The target is an HNHc domain containing protein.

Target sequence: MTAAERRHLTRIKEMDCGLCGASGPSDAHHVREGQGMAQRAPHWLAIPLCKECHQGKDGLHGTRALWRVYKQDELSVLAETIGRLVA

Starting minibinder sequence: SLEELLEKVKEAKENAKNSKSLYEAARPLIEIIHAVRDNEDADEDIKSALLKGAAKVVEPLGKNPDKQEEFKKVAVDALEELEKKIEEKIKANQ

Co-folded model of the target and the binder:
Amino acid sequence: MTAAERRHLTRIKEMDCGLCGASGPSDAHHVREGQGMAQRAPHWLAIPLCKECHQGKDGLHGTRALWRVYKQDELSVLAETIGRLVA
Amino acid sequence: SLEELLEKVKEAKENAKNSKSLYEAARPLIEIIHAVRDNEDADEDIKSALLKGAAKVVEPLGKNPDKQEEFKKVAVDALEELEKKIEEKIKANQ
């Protein structure tokens, strides 16, 4: 991992959660959408998620109920994250 | 439909070309992410092409956050690659 990639992941981790808006620090979740089965997205496609929205029971790796309630997915959170980066 | 998505991508590419700020250059890609998300005909190949382009757009933000001219070109190029993928899919369906 390059210094630029590390700085980027640090920047993502300092953001509020892209799903629920909870104050940072967040996890930097690498988007799985559009990636091959054994591939990870580049660090540039990380999105900020709080522990609940990322790893919690109703989060991304759980039931995903929170994602359905907010009507969001990895693509919409990525779009918002890019918007924050260029704001 | 894929034809509607293609029209949006072409407009986004022109808007990126005419952009005058980092935000204006990125906004067309942001809008296209939403458009692909909402399009029932956008398959995994189209989503993959979109995300490869998005990574290429985000990378200069992480490396060189003040290079607006490079960012504009990268954003336009990303939309061109997505346009080509959509055109391929439209042809394949005919």

All structures and binding effects described here were predicted by computation, and none was measured in a laboratory.

## Variant 1: Arginine at position 55

The binder mutations Leu22Phe, Ile33Val, Glu44Asn and Ala55Arg made the modelled interaction much weaker than in the starting design, which remained the baseline. Asn44 removed a negative charge near the target's Glu33, normally a welcome change, while Phe22 and Val33 kept their predecessors' partners. Where Ala55 had met only target Leu45, arginine also reached Pro42 and Trp44. A long, charged side chain may suit that hydrophobic patch poorly, though its effect was not isolated.

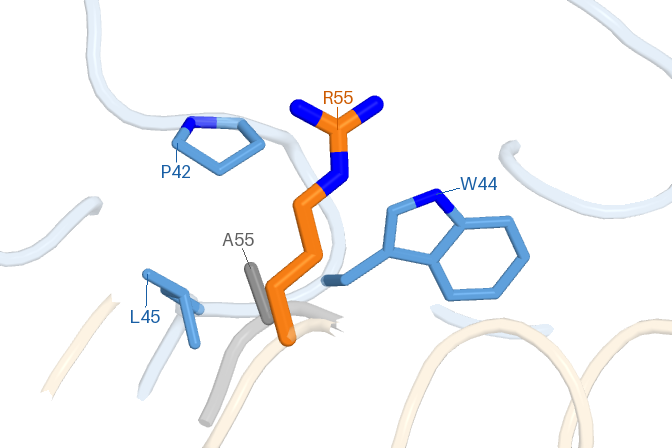
Ala55Arg, with the old side chain in gray, the new one in orange, and target Pro42, Trp44 and Leu45 in blue. These views use one predicted model apiece and draw its polar contacts as dashes; a bond that most other predictions lack is treated as absent in the text.

## Variant 2: Lysine in place of a glycine

Arg37Met, Glu59Asp, Leu61Met and Gly62Lys were strongly disfavored by the calculation. The variant could not be placed reliably on the target, so its contacts are unknown. Methionine cannot reproduce Arg37's salt bridge to target Asp73 or its side-chain hydrogen bonding, and lysine may have lacked room where Gly62 lay near target Arg7 and Trp44.

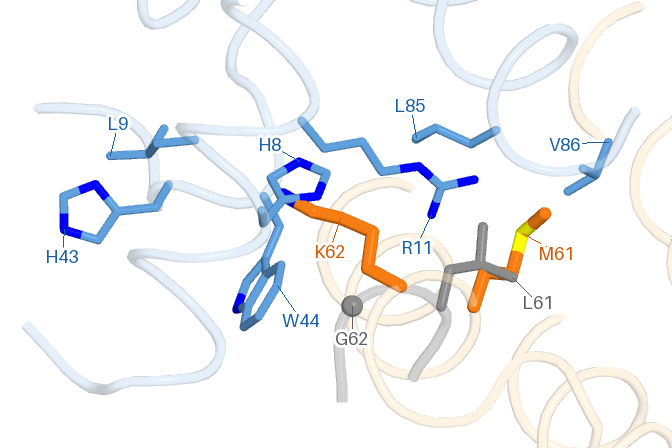
Leu61Met and Gly62Lys laid onto the baseline's pose, near target residues including Trp44, Leu85 and Val86.

## Variant 3: Larger rings at 23 and 59

With Tyr23Trp, Ala54Met, Glu59Phe and Phe71Met, predicted binding fell sharply. Trp23 still rested against target Val86 and Phe59 against target Trp44, while neither methionine made more than glancing contact. The binder's Lys63 lost its contact with Trp44, but these small shifts do not readily explain so large a drop.

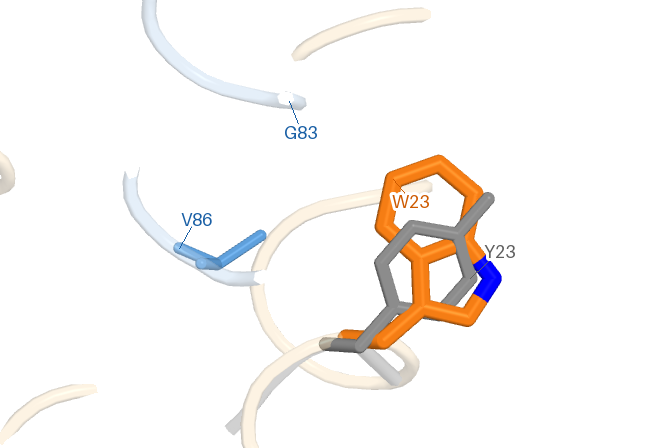
Tyr23Trp beside target Gly83 and Val86.

## Variant 4: Along the third helix

Glu44Phe, Ala55Ser, Val58Ile and Gln68Ala were predicted to strengthen binding, and all four entered the baseline. Phe44 replaced a carboxylate close to the target's acidic Glu33 with a ring lying against Gly34 and Gln35 of the same loop, plausibly trading repulsion for packing. Ile58 brought slightly more hydrophobic bulk to target Trp44 and Ile82, and Ser55 stayed against target Leu45. Ala68 had no lasting contact. No single mutation can be given the credit.

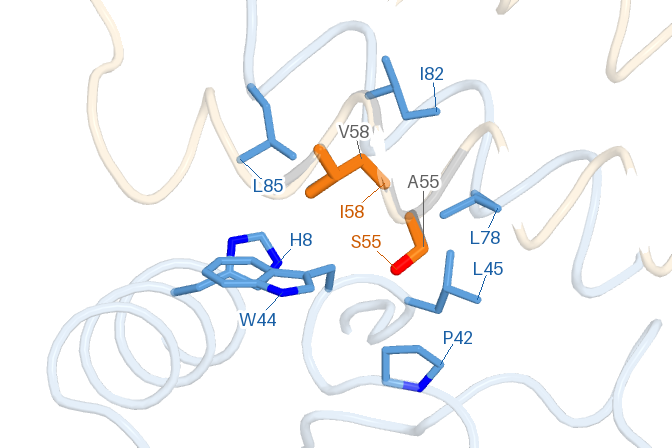
Val58Ile and Ala55Ser among target residues including Trp44, Leu45 and Ile82.

## Variant 5: Methionine at position 34

His34Met, Ala54Val, Pro60Thr and Val74Ala gave a variant that was superior by the score, and it became the new baseline. Met34 touched target Ser76 and Ala79, as histidine had. Val54 only grazed the target, and positions 60 and 74 made no steady contact.

Elsewhere, binder Ile30, Leu51 and Phe71 gained contacts with target Ala79, Glu33 and Val86, respectively, while binder Tyr23 and Leu61 eased away from Val86. The benefit may reflect a subtle resettling of the helices.

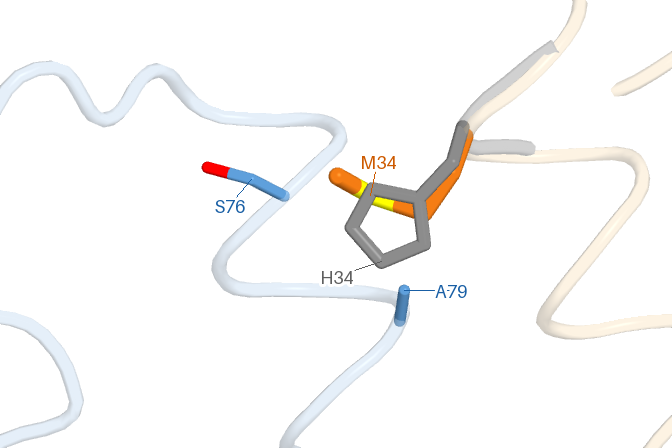
His34Met next to target Ser76 and Ala79.

## Variant 6: More bulk at 51 and 55

The modelled interaction got much weaker with Arg37Lys, Ser48Thr, Leu51Phe and Ser55Met. Lys37 kept the positive charge but lost both the salt bridge to target Asp73 and the hydrogen bond to the backbone of target Lys71. Thr48 preserved the hydrogen bond to the backbone of target Gly34. Phe51 spread to target Val31, Gly34 and Leu78, and Met55 to target Pro42 and Trp44, but this wider coverage may have come with crowding.

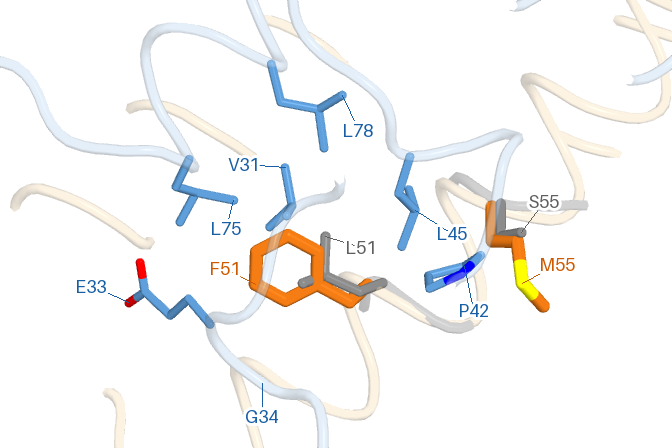
Leu51Phe and Ser55Met with target residues including Val31, Pro42, Leu45 and Leu78.

## Variant 7: Asparagine at 34 and 55

Leu22Ile, Met34Asn, Leu51Met and Ser55Asn left predicted binding about the same, so the baseline stood. Met51 held on to target Leu45 and Leu75 and exchanged Glu33 for Leu78, a reasonable setting for a flexible hydrophobic chain. Asn55 reached target Pro42 and Trp44, and Ile22 sat more firmly on target Val86. Asn34 largely let go of target Ser76 and Ala79, suggesting that those contacts were dispensable or compensated.

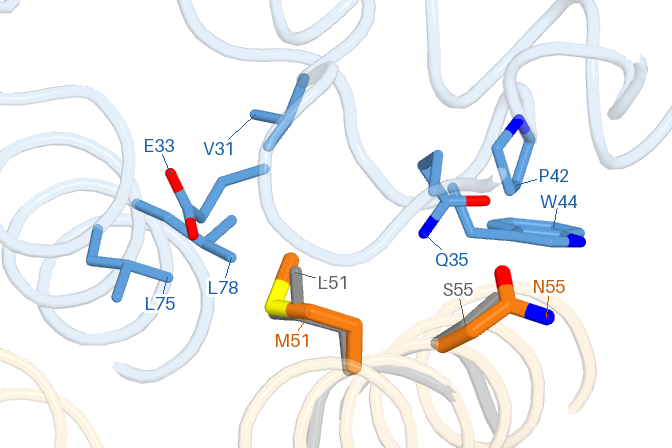
Leu51Met and Ser55Asn near target residues including Pro42, Trp44, Leu75 and Leu78.

## Variant 8: Redistributing bulk on helix 3

The calculation heavily disfavored Phe44His, Lys47Ala, Leu51Ser and Ile58Phe. Ala47 gave up the salt bridge to target Glu33, and His44 lost touch with target Gln35. Small, polar Ser51 could not reproduce leucine's packing against target Leu45 and Leu75. Phe58 added target His8, Leu45, Leu78 and Leu85 to its neighbors, yet the ring either fitted poorly or failed to offset those losses.

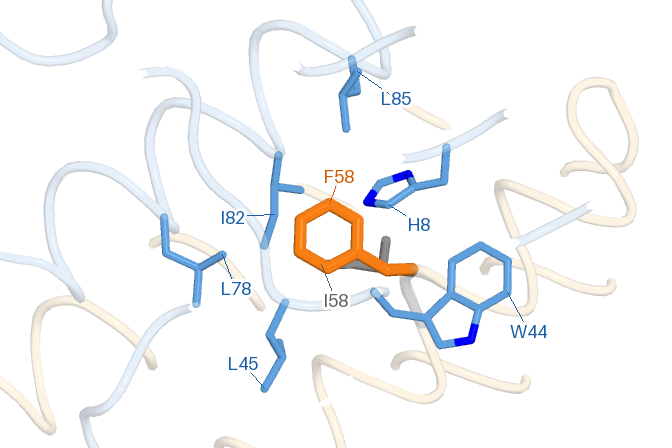
Ile58Phe amid target His8, Trp44, Leu45, Leu78, Ile82 and Leu85.

## Variant 9: Aspartate at position 44

Ile30Leu, Phe44Asp, Ile58Val and Leu61Ile were predicted to weaken binding. Asp44 put a negative charge back beside target Glu33 and gave up the ring's contacts with that loop, a likely contributor. The other changes were conservative: Leu30 and Val58 kept the same partners, and position 61 shifted from target Leu85 to Val86.

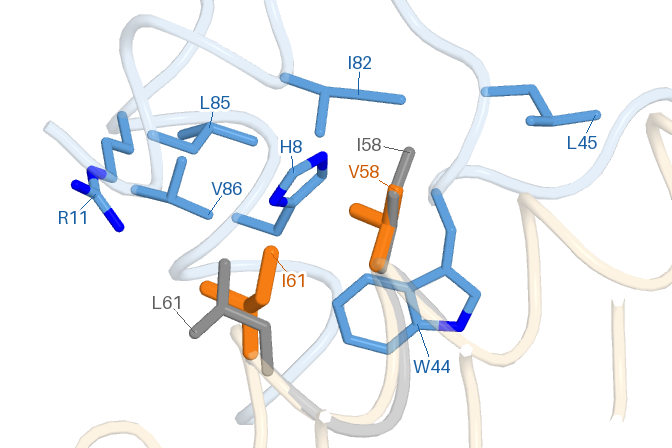
Ile58Val and Leu61Ile with target residues including Trp44, Ile82, Leu85 and Val86.

## Variant 10: Positions 48 and 51

The combination of Ser48Leu, Leu51Ile, Ile58Met and Glu59Ser was inferior by the score. Leucine lacks serine's hydroxyl, and the hydrogen bond from position 48 to target Gly34 disappeared. Ile51 retained target Leu75 but lost Glu33 and Leu45, which suggests that shape matters here as well as hydrophobicity. Met58 and Ser59 both stayed against target Trp44.

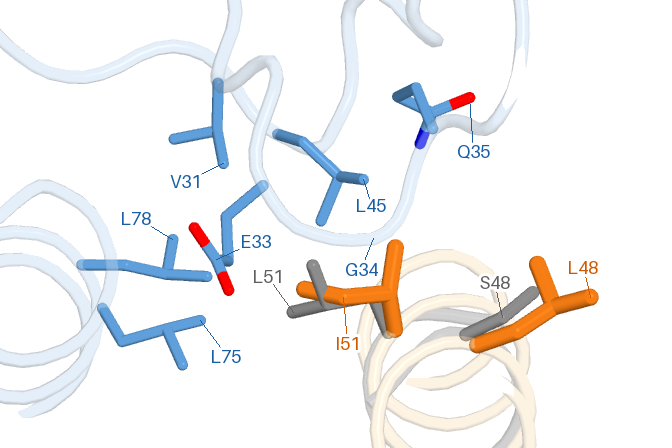
Leu51Ile and Ser48Leu beside target residues including Glu33, Gly34, Leu45 and Leu75.

## Variant 11: Reworking the second helix

Ile33Met, Met34Asp, Arg37Ala and Val54Ala made little difference to the modelled interaction and were not carried forward. Ala37 lost the polar links to target Lys71 and Asp73, and Asp34 only brushed the target. Meanwhile, Met33 extended to target Leu78 and Ile82, and binder Val36 and Leu50 settled against target Leu75. The added hydrophobic packing may have made up for the missing arginine.

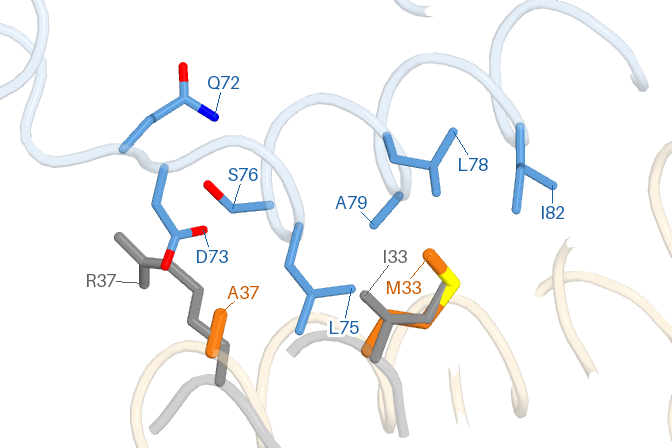
Arg37Ala and Ile33Met facing target residues including Asp73, Leu75, Leu78 and Ile82.

## Variant 12: Tyrosine at position 37

Predicted binding weakened greatly with Leu22Trp, Arg37Tyr, Ser55Ile and Ile58Leu. Tyr37 kept the hydrogen bond to target Lys71 but had no charge to pair with Asp73. Leu58 lost target Ile82, while the bulkier Ile55 reached target Pro42 and Trp22 leaned on target Val86. The unchanged binder Ser48 also lost its hydrogen bond, hinting that the mutations disturbed how helix 3 sat.

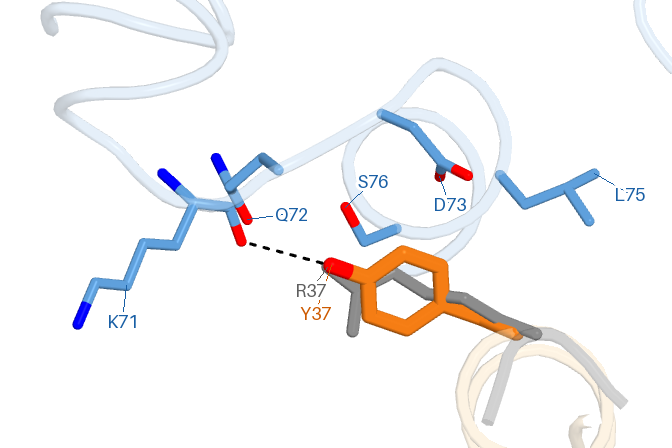
Arg37Tyr with target Lys71, Gln72, Asp73, Leu75 and Ser76.

## Variant 13: Methionine at 51 in new company

Glu7Ala, Tyr23Pro, Leu51Met and Glu70Leu came out about level by the score, leaving the baseline in place. Positions 7 and 70 had no stable target contact, and Pro23 skimmed target Val86 as tyrosine had. Met51 lay against target Val31, Leu45, Leu75 and Leu78. Together with variant 7, this suggests that methionine is an acceptable substitute for leucine here.

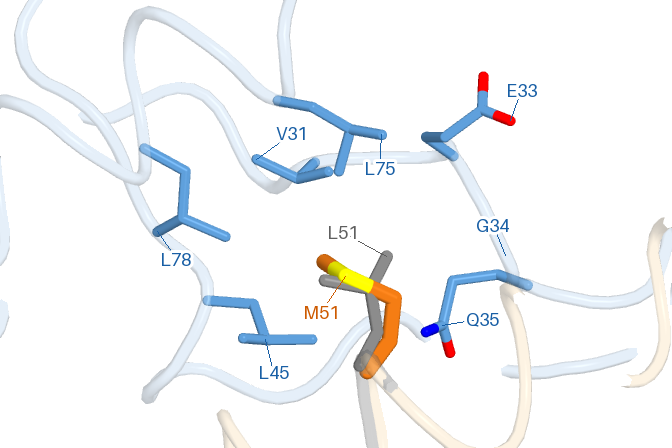
Leu51Met among target residues including Val31, Leu45, Leu75 and Leu78.

## Variant 14: Hydrophobic swaps on two helices

Ile30Leu, Ile33Met, Ser48Leu and Ser55Ile produced a far weaker modelled interaction. Leu30 kept target Ala79 and Ile82, while Met33 moved off target Leu75 and onto Leu78 and Ile82. Since Met33 had appeared in a neutral variant, the two serine replacements are plausible suspects. Leu48 again lost the hydrogen bond to target Gly34, and Ile55 set a branched side chain against target Trp44 and Leu45.

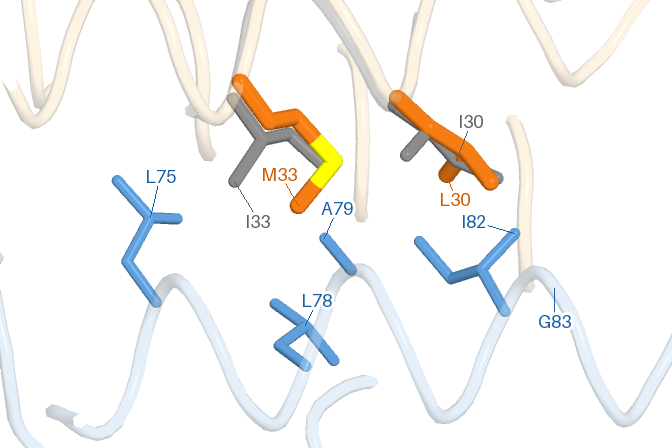
Ile33Met and Ile30Leu along target Leu75, Leu78, Ala79, Ile82 and Gly83.

## Variant 15: Moving charges on helix 2

Ile30Arg, Arg37Glu, Ile58Tyr and Glu59Ile were far inferior by the score. Glu37 turned an attraction to target Asp73 into a meeting of like charges. Arg30 hydrogen-bonded to the backbone of target Ala79, but brought charge onto a nonpolar surface. Ile59 stayed on target Trp44, and Tyr58 reached the same broad patch as Phe58 had. Binder Ser48 lost its hydrogen bond, possibly because the ring displaced helix 3.

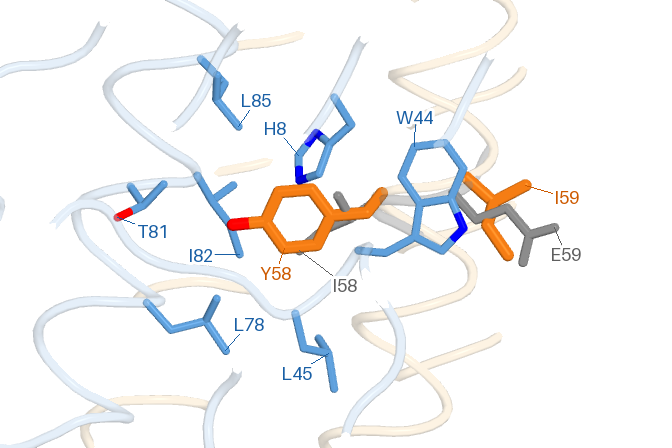
Ile58Tyr and Glu59Ile near target residues including His8, Trp44, Ile82 and Leu85.

## Variant 16: Positions 47 and 51

Leu22Asp, Lys47Ile, Leu51Phe and Glu59Asp were disfavored by the calculation. Asp59 gained a hydrogen bond to target Trp44, and Phe51 again covered more surface than leucine. However, Ile47 could not form the salt bridge to target Glu33, and Asp22 placed a charge against the target's hydrophobic Val86. Those costs may have outweighed the new contacts.

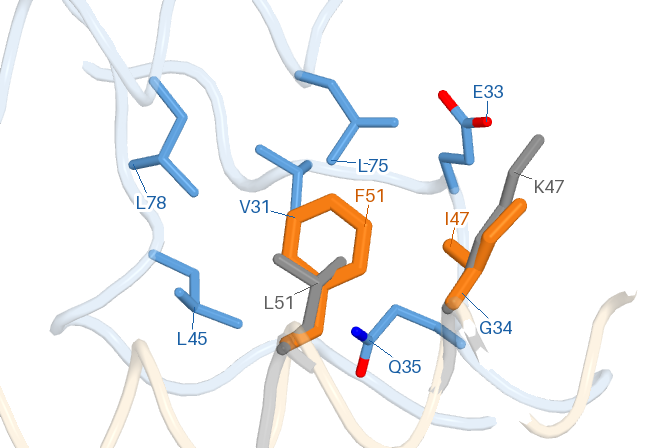
Leu51Phe and Lys47Ile with target residues including Glu33, Gly34, Leu45 and Leu75.

## Variant 17: Leucine at position 55

Together, Phe44Ile, Lys47Gly, Ser55Leu and Phe71Ile were predicted to weaken binding severely. Ile44 scarcely reached target Gln35, and Ile71 lost target Val86. Gly47 removed the salt bridge to target Glu33 and may also have loosened the helix, as glycine often does. Leu55 extended to target Pro42 and Trp44, repeating the pattern of a bulky residue at 55 accompanying a large decline.

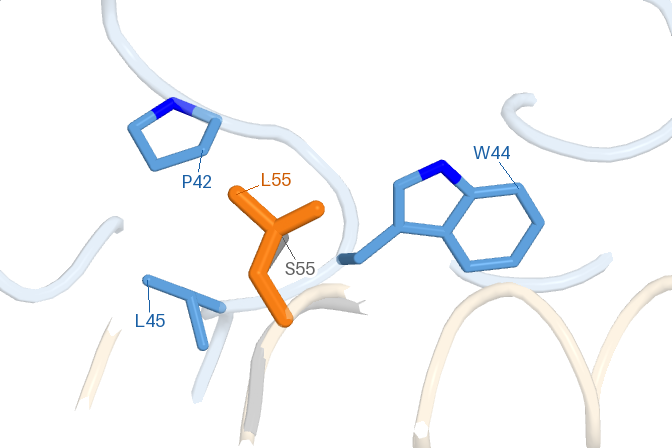
Ser55Leu beside target Pro42, Trp44 and Leu45.

## Variant 18: Phenylalanine at 51 and 58

The modelled interaction got weaker with Arg37Lys, Leu51Phe, Val54Leu and Ile58Phe. This time Lys37 kept the salt bridge to target Asp73, though not the hydrogen bond to Lys71. Both phenylalanines touched more of the target, converging on its Leu45 and Leu78, while Leu54 between them made only light contact. Enlarging three neighbors on one helix face may have overfilled the space.

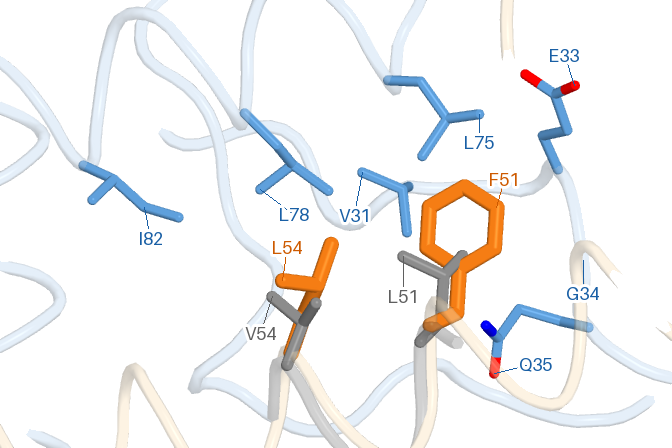
Leu51Phe and Val54Leu near target residues including Val31, Leu75, Leu78 and Ile82.

## What this target wants from a binder

The best design was variant 5, far superior to the start by the score. It carried His34Met, Glu44Phe, Ala54Val, Ala55Ser, Val58Ile, Pro60Thr, Gln68Ala and Val74Ala, and its interface was predicted with confidence.

Final sequence: SLEELLEKVKEAKENAKNSKSLYEAARPLIEIIMAVRDNEDADFDIKSALLKGVSKVIETLGKNPDKAEEFKKAAVDALEELEKKIEEKIKANQ

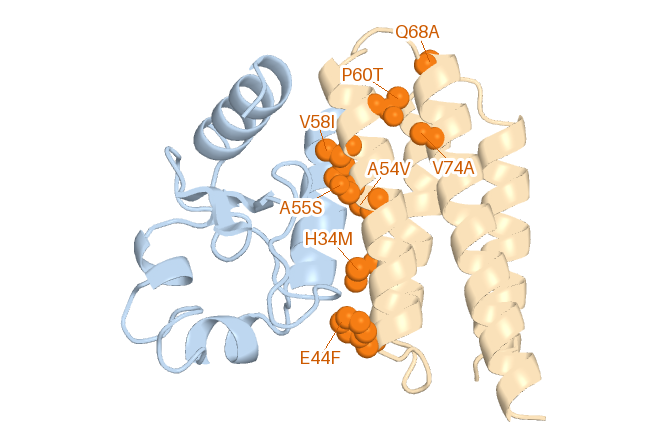
The final complex, with the target in pale blue, the binder in pale orange and side chains that differ from the start as orange spheres.

Because mutations always came in groups, preferences at individual positions are inferences. The predictions favor a core of medium-sized hydrophobic side chains. On binder helix 2, Ile30 and Ile33 covered target Leu75, Ala79 and Ile82. On helix 3, leucine or methionine at 51 met target Leu45 and Leu75, and Ile58 met target Trp44 and Ile82. Binder Ala26, Leu61 and Phe71 extended this surface to target Leu85 and Val86, while position 34 appeared tolerant of polar replacements.

At the target's Glu33 to Gln35 loop, the predictions favor an uncharged phenylalanine at binder position 44, lysine at 47 for the salt bridge, and serine at 48 for the backbone hydrogen bond. Binder Arg37 suited target Asp73 and the Lys71 backbone, although alanine was tolerated when nearby hydrophobic packing increased. Position 55 did best with a compact residue such as serine or asparagine.

The calculations argue against acidic residues at binder positions 37 and 44, bulky side chains at 55, and aromatic rings at 51 or 58. Those rings consistently touched more of the target, yet every variant carrying one was predicted to bind more weakly than its baseline.